Target, V-type proton ATPase subunit G 2 from Nicotiana tabacum: MESNRGSQNGIQLLLGAEQEAQHIVNAARTGKQARMKQAKEEAEKEIAEFRAYMEAEFQRNVEQTSGDSGANVKRLEQETFAKIQHLKTEAESISHDVVQMLLRQVTTVKN

Starting design, an 81-residue helical minibinder: SKLEKLEGHQRTLDEIDAVLRALLGKVDALIAKEEAKDDGDPDDLKDIAQRRKIKARIKKSLAAMNSITGDIASLQAKVSS

Computed backbone of the complex, before any changes:
């Protein structure tokens, strides 16, 4: 049985979702928009959960100090941590862009 | 400990991997929806191109994770020996 882990619930990180949510609310007056509104709300919840989880995990890892076990090992550990931080930032940026695309798709009616 | 710290970094990478793969699935669905329209509208073609650029960013990030996982494994071996 597949489980609904926190990583799936947190897959969409939003930096600007609150601003875009207003556009979707304004469009919700059509009967077709009710299903779009539900999808947006589900995505926002998943993104909020992911953002909270990622912030907690990255903040905890950033605050740890490395032991003094040698300059080469210390440098490699610092470089690895910097790569992880860069990857986190890129993932948050991608999440933001994907959420904007989802919100634009929900609010755009072409006919 | 150093091993616990490295295990924490690996958990963080696993979570980022899961997020990126889920985002990839959503981007693929958006591309498929626009391709199904097949209406030749310049705005729709522009949307497909933008979505493909984001897909490429996701794939590049997933590939970079393999390198970081290797770095963590190397550090774990050095700390354990």
């Amino acid at each position: 049985m597949e489980s609904n882990r926190g990583s799936q619930n947190g897959i969409q990180l939003l930096l600007g979702a609150e601003q875009e949510a207003q556009h979707i609310v304004n469009a919700a007056r059509t009967g077709k928009q009710a299903r779009m509104k539900q999808a947006k709300e589900e995505a926002e919840k998943e993104i909020a959960e992911f953002r909270a989880y990622m912030e907690a995990e990255f903040q905890r890892n950033v605050e740890q100090t490395s032991g003094d076990s040698g300059a080469n090992v210390k440098r490699l550990e610092q470089e690895t941590f910097a790569k992880i931080q860069h990857l986190k930032t890129e993932a948050e940026s991608i999440s933001h862009d994907v959420v904007q695309m989802l919100l634009r798709q929900v609010t755009t009616v072409k006919n | 400990s150093k091993l616990e710290k490295l295990e924490g970094h690996q958990r963080t990478l696993d979570e980022i991997d899961a997020v990126l793969r889920a985002l990839l699935g959503k981007v693929d669905a958006l591309i498929a929806k626009e391709e199904a329209k097949d209406d030749g509208d310049p705005d729709d073609l522009k949307d497909i191109a933008q979505r493909r650029k984001i897909k490429a960013r996701i794939k590049k990030s997933l590939a970079a994770m393999n390198s970081i996982t290797g770095d963590i494994a190397s550090l774990q071996a050095k700390v354990s020996s």

The site runs mainly along a helical stretch of the target, where nonpolar Val73, Leu76, Ile84, Leu87, Ile94, Val98 and Met101 lie among charged Glu77, Lys83, Glu90, Asp97 and Arg104. All structures and outcomes here come from computation, and none from experiment. Each round mutates the parent, meaning the best design so far.

## Round 1

Problem: Is K26L predicted to give a stronger binder, a weaker binder, or no change?

Solution: No change, so the parent stays. Binder Lys26, on helix 1, only grazes target Leu102. Leucine packs against target Ala39, Lys40, Val98 and Leu102, showing that extra contact need not bring an advantage.

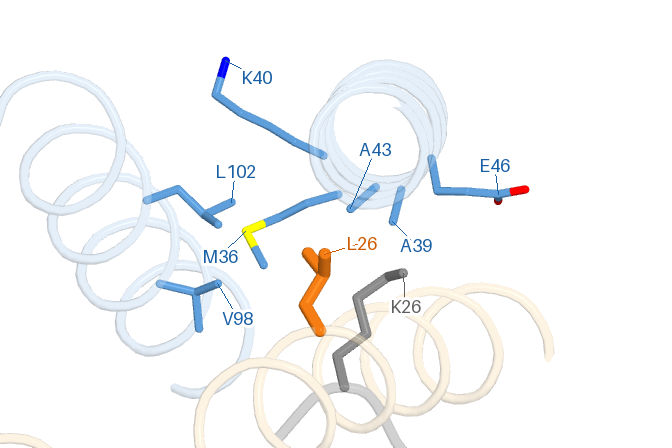
K26L, with the old side chain gray, the new one orange, and target residues including Ala39, Val98 and Leu102 blue. Here and below, any dashes link polar atoms that lie close in one sampled model; some don't hold up in repeat predictions, and the text doesn't count them.

## Round 2

Problem: What is the predicted effect of V19Y on binding?

Solution: Neutral. Binder Val19 rests on target Phe50, whereas tyrosine reaches target Glu46 and hydrogen-bonds to Ser95. The trade appears even, and valine stays.

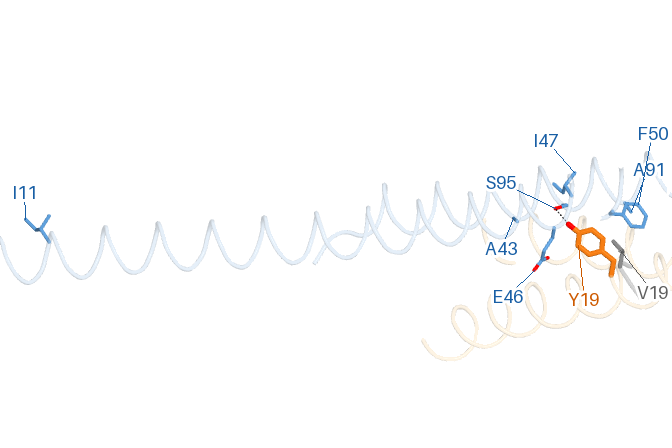
V19Y with target Glu46, Phe50 and Ser95.

## Round 3

Problem: Is A18W+L75M expected to bind more strongly or more weakly than the parent?

Solution: Neither; it is about on par. Binder Ala18 has no steady partner, while tryptophan finds target Tyr53. On helix 2, methionine keeps binder Leu75's contacts with target Leu76 and Glu77 and adds Thr80. Neither mutation is kept.

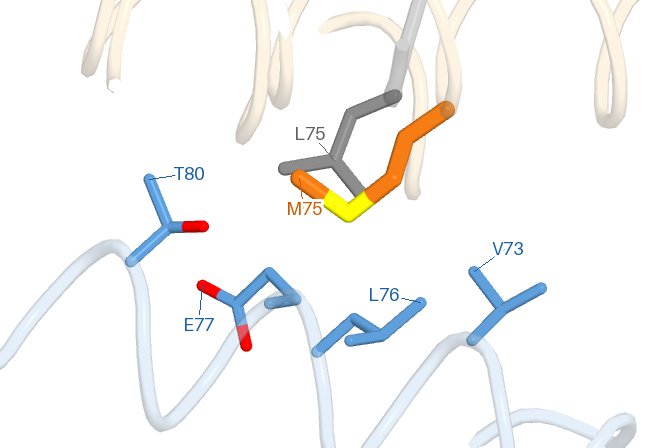
L75M with target Leu76, Glu77 and Thr80.

## Round 4

Problem: Is L13Y+L30Q predicted to improve on the parent?

Solution: No, it is roughly equal. Tyrosine loses binder Leu13's contact with target Ile84. Glutamine preserves binder Leu30's packing against target Met101 and Leu102 and adds a hydrogen bond to Gln105. Loss and gain may cancel, and the parent stands.

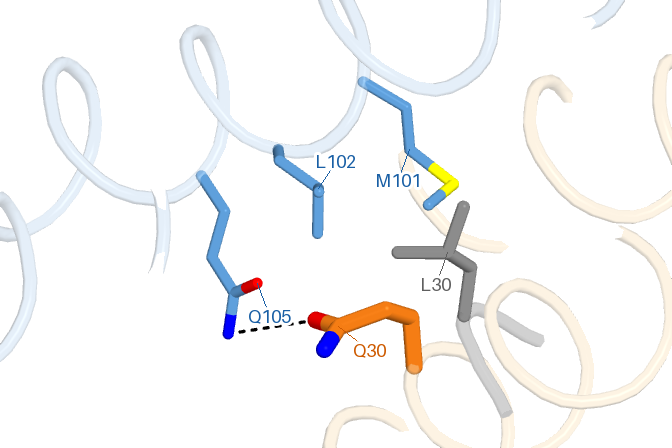
L30Q with target Met101, Leu102 and Gln105.

## Round 5

Problem: Does L23K tighten or loosen the modelled complex?

Solution: Neither, so leucine stays. Like binder Leu23, lysine lies against target Ser95 and Val98, and it adds a salt bridge to Glu18. Its long carbon chain may partly stand in for leucine.

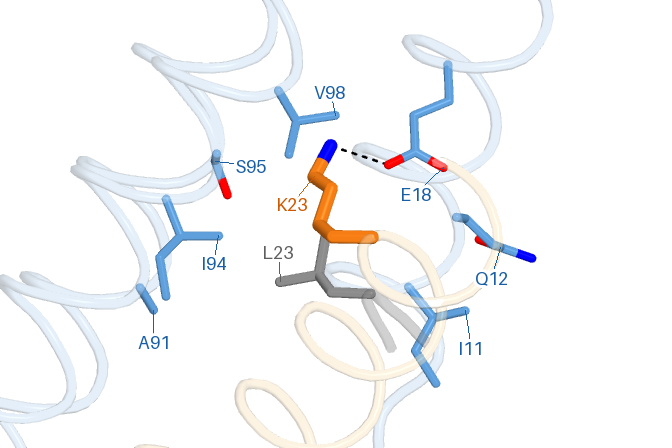
L23K with target Glu18, Ser95 and Val98.

## Round 6

Problem: Where does the prediction place R51L: stronger binder, weaker binder, or no change?

Solution: Stronger binder, and it becomes the parent. On helix 2, both binder Arg51 and its replacement meet target Met101. Leucine probably suits that nonpolar side chain better because it brings no charge. Binder Asp47 and Gln50 also gain contact with target Met101, while binder Ile54 loses it.

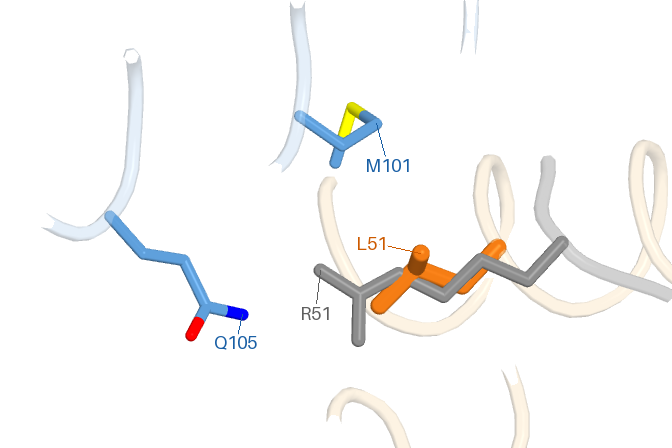
R51L with target Met101 and Gln105.

## Round 7

Problem: Is the computed effect of E34L+D47A on binding positive, negative or neutral?

Solution: Neutral, and the pair is set aside. Binder position 34 touches target Gln105 as either glutamate or leucine. Alanine still meets target Arg104, but gives up binder Asp47's salt bridge to it, along with contact with target Met101. That bridge seems dispensable in this combination.

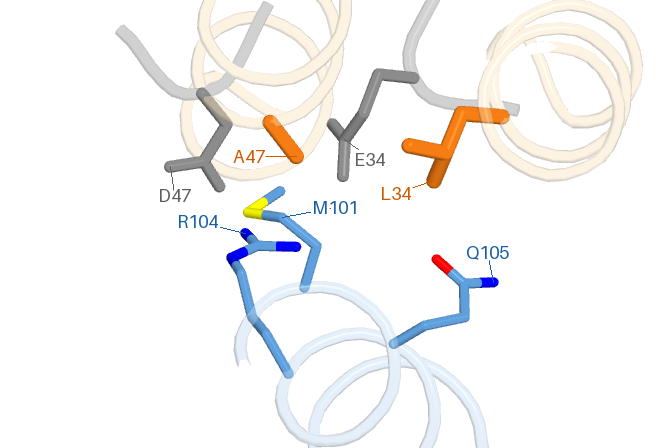
E34L+D47A with target Met101, Arg104 and Gln105.

## Round 8

Problem: Is L23D+K78E a stronger or weaker predicted binder than the parent?

Solution: Neither, so the parent stays. Aspartate at binder position 23 keeps leucine's contact with target Val98 and now hydrogen-bonds to Ser95. Binder Lys78 only brushes target Val73 and Leu76, while glutamate settles against Val73. The binder also shifts on the target, which blurs the separate effects.

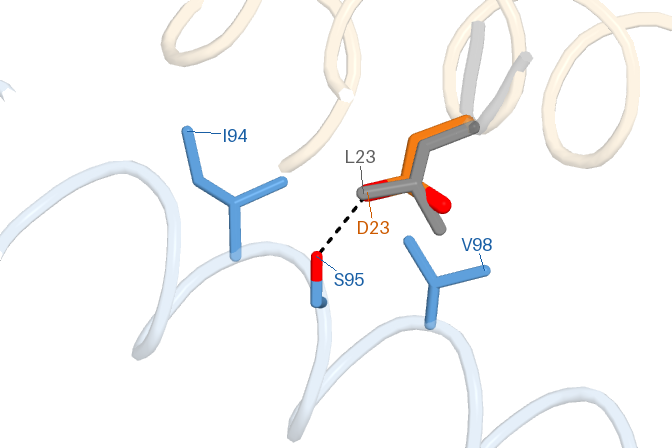
L23D with target Ser95 and Val98, the old binder overlaid on the new pose.

## Round 9

Problem: Should K33Q be expected to improve on the parent?

Solution: No, the two are about level. Binder Lys33 skims target Gln105, whereas glutamine packs and hydrogen-bonds there. The loss of a salt bridge between binder Asp44 and target Lys110 may offset this. Lysine stays.

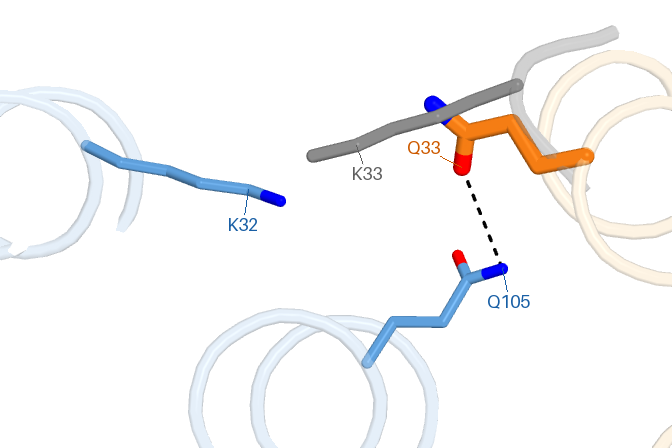
K33Q with target Lys32 and Gln105.

## Round 10

Problem: In the model, does K2M+D47A tighten or loosen the complex?

Solution: It tightens the modelled complex slightly and becomes the parent. Binder Lys2 hardly reaches target Val73, while the nonpolar methionine packs against Val73 and Glu77. Alanine again removes binder Asp47's salt bridge to target Arg104, but binder Glu34 and Asp44 now pair with that arginine. Neither mutation is tested alone, so the credit belongs to the pair.

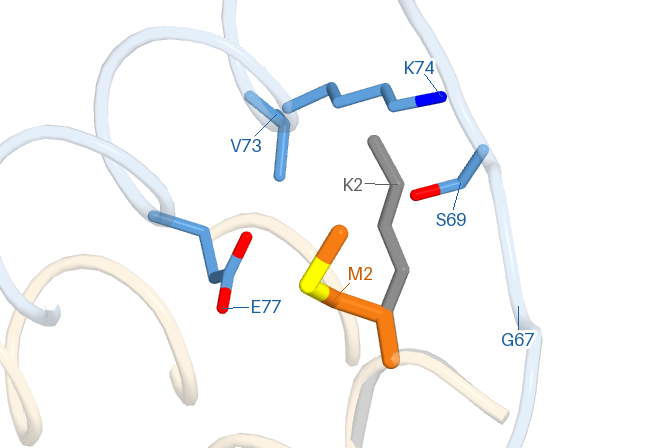
K2M with target Val73 and Glu77, the old binder overlaid on the new pose.

## Round 11

Problem: Does K26H make predicted binding stronger, weaker, or no different?

Solution: No different, and it is not kept. Binder Lys26 makes only glancing contact with target Val98. Histidine instead packs against and hydrogen-bonds to target Lys32, with no evident benefit.

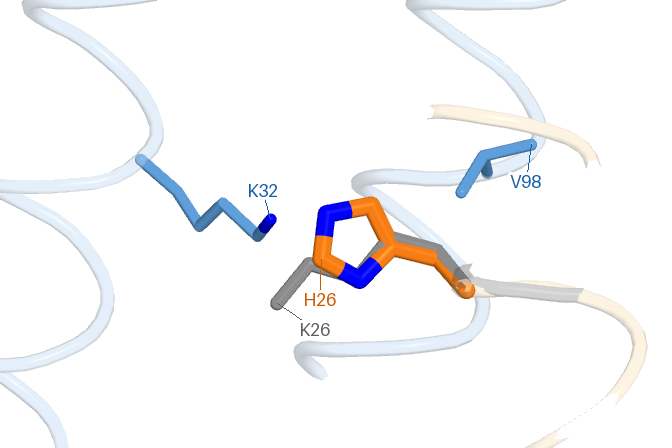
K26H with target Lys32 and Val98, the old binder overlaid on the new pose.

## Round 12

Problem: How is E15Y+R57Y predicted to affect binding?

Solution: Negatively, so the parent stays. Binder Arg57 forms salt bridges with target Glu90 and Asp97, hydrogen-bonds to Ser93 and leans on Ile94. Tyrosine retains only the last contact. Binder Glu15 has no steady partner, while its replacement reaches target Asn4 and Phe58. Removing a positive charge from the acidic patch is the likelier cause, though the mutations are not separated.

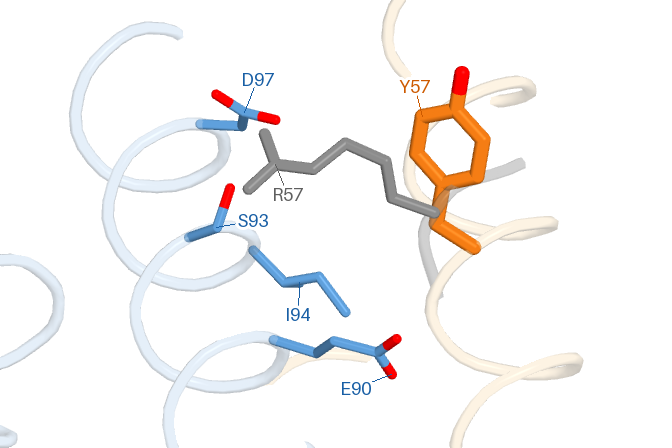
R57Y with target Glu90, Ser93, Ile94 and Asp97.

## Round 13

Problem: Is E15N+A47Y computed to be a stronger or weaker binder than the parent?

Solution: Neither, and both mutations are dropped. Asparagine gives the unpartnered binder position 15 a hydrogen bond to target Ser7. Binder Ala47 touches only target Arg104; tyrosine adds packing and hydrogen bonds with target Gln105 and Met101, the latter bond to the backbone. Binder Glu34 loses its bridge to target Arg104, perhaps balancing these gains.

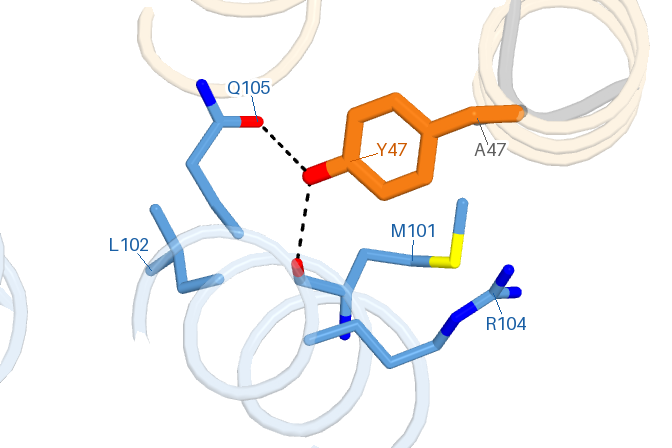
A47Y with target Met101, Arg104 and Gln105, the old binder overlaid on the new pose.

## Round 14

Problem: Does the prediction make L23Y+I68Q an improvement on the parent?

Solution: No, roughly equal, so the parent stands. Tyrosine keeps binder Leu23's partners, adds target Leu14 and Ile94, and hydrogen-bonds to Ser95. Glutamine keeps binder Ile68's contact with target Lys83 but loses Ile84. One change could be masking the other.

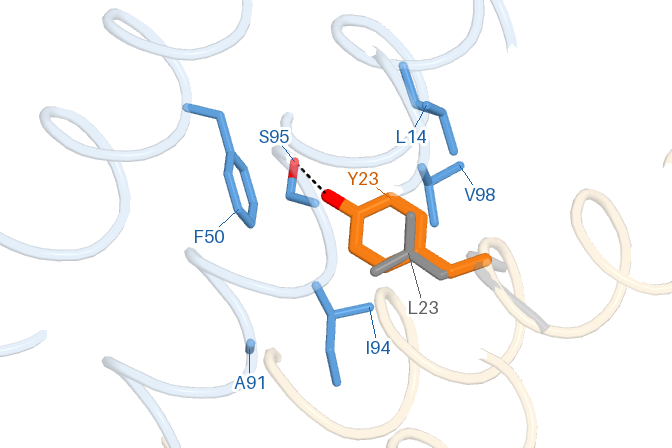
L23Y with target Leu14, Ile94 and Ser95, the old binder overlaid on the new pose.

## Round 15

Problem: Is the modelled complex tighter or looser with K26R?

Solution: Neither, and lysine stays. Where binder Lys26 grazes target Val98, arginine forms a salt bridge with target Glu46. As leucine and histidine also change little, this position appears tolerant.

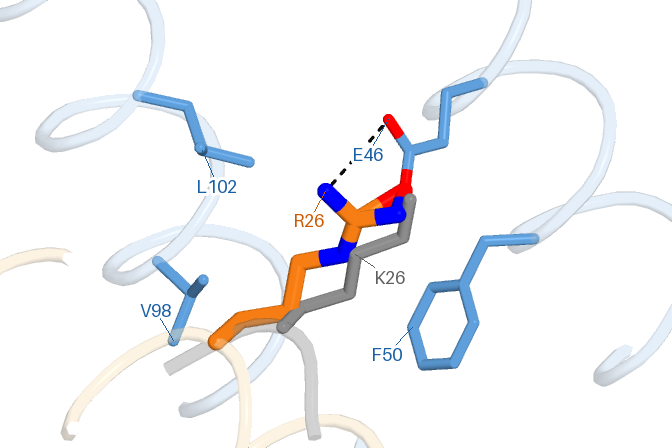
K26R with target Glu46 and Val98.

## Round 16

Problem: How does L23I+L75F sort in the predictions: stronger binder, weaker binder, or no change?

Solution: Weaker binder, so it is discarded. Isoleucine trades binder Leu23's contact with target Val98 for Phe50 and Ile94. Binder Leu75 fits against target Val73, Leu76 and Glu77, but phenylalanine retains only Leu76. Since binder position 23 tolerates varied side chains and 75 tolerates flexible methionine, the rigid ring is the main suspect, although this pair cannot prove it.

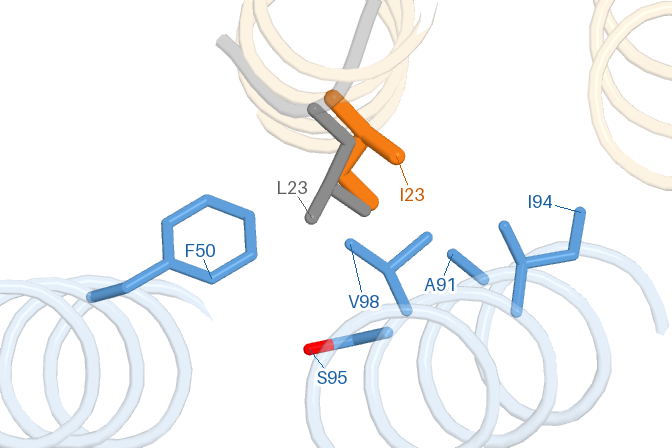
L23I with target Phe50, Ile94 and Val98.

## Round 17

Problem: What is the expected effect of A47L on binding?

Solution: Negative, so alanine stays. Binder Ala47 sits against target Arg104, while leucine meets target Met101 instead, and binder Glu34 loses its bridge to the arginine. The tyrosine variant in round 13 loses that bridge too, but keeps packing against the arginine and adds hydrogen bonds. Leucine may lack such compensation.

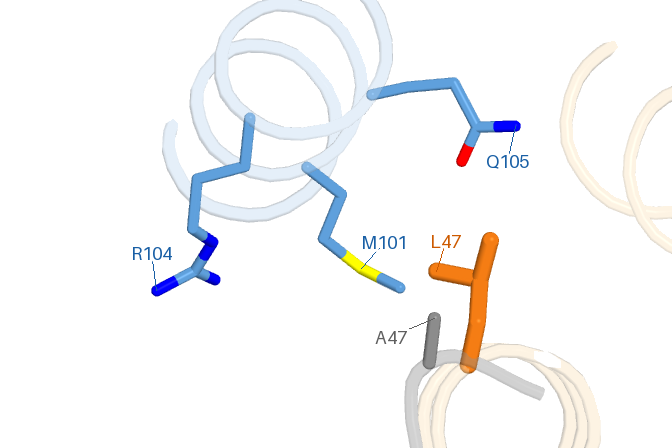
A47L with target Met101, Arg104 and Gln105.

## Round 18

Problem: Is M65A+K78E predicted to be a stronger or weaker binder than the parent?

Solution: Stronger, and it becomes the parent. On helix 2, alanine gives up most of binder Met65's contact with target Leu87. Binder position 78 goes from brushing target Leu76 to brushing Val73. These contacts do not explain the gain, and K78E's neutral pairing in round 8 does not isolate either mutation.

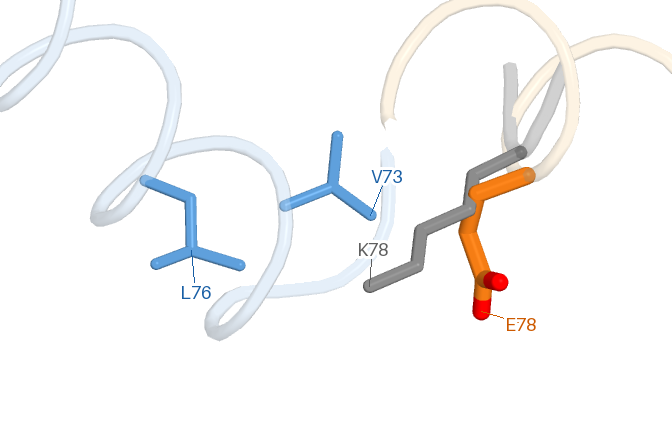
K78E with target Val73 and Leu76.

## Round 19

Problem: Is L30M a predicted improvement on the parent?

Solution: No, about the same, so leucine stays. Methionine keeps binder Leu30's contacts with target Leu102 and Gln105, adds Met101, and hydrogen-bonds through its backbone to Gln105. Lost salt bridges to target Glu46 and Lys110 may offset this.

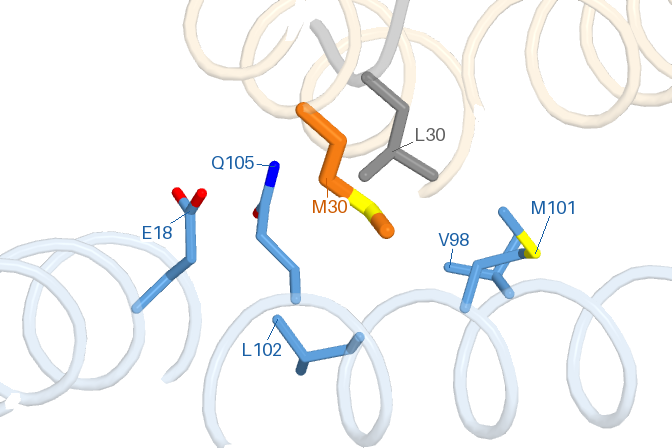
L30M with target Met101, Leu102 and Gln105.

## The resulting design

The best design overall is the round 18 variant, which carries K2M+D47A+R51L+M65A+K78E. It ranks far above the start, and its interface is predicted with confidence.

Final sequence: SMLEKLEGHQRTLDEIDAVLRALLGKVDALIAKEEAKDDGDPDDLKAIAQLRKIKARIKKSLAAANSITGDIASLQAEVSS

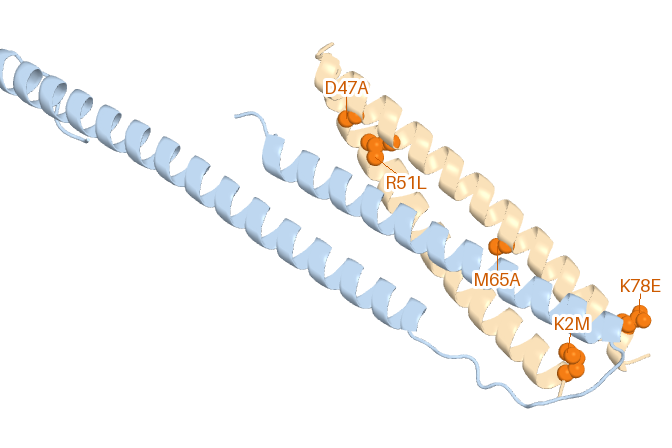
The whole final complex, with the target pale blue, the binder pale orange, and side chains that differ from the start as orange spheres.

## What this target wants

The predictions favor a long nonpolar face with matched charges alongside. On helix 1, binder Ile16, Leu20, Leu23, Val27 and Leu30 follow the target from Leu87 to Leu102. On helix 2, binder Ile58 meets target Ile94, binder Ile68 meets target Ile84, and binder Leu75 covers target Val73 and Leu76. The clearest single preference is for leucine over arginine at binder position 51, facing target Met101.

Among the charges, the favored design keeps binder Arg57 beside target Glu90 and Asp97, and sets binder Glu34 and Asp44 against target Arg104. Binder Met2 with Ala47 is slightly favored, and Ala65 with Glu78 more plainly, but each only as a pair.

The predictions argue against leucine at binder position 47 and, less certainly, against tyrosine at 57 or phenylalanine at 75. Extra contacts at binder positions 19, 23, 26, 30 and 33 bring no predicted gain in the variants tried, so a new hydrogen bond or salt bridge alone is not a reason to keep a mutation.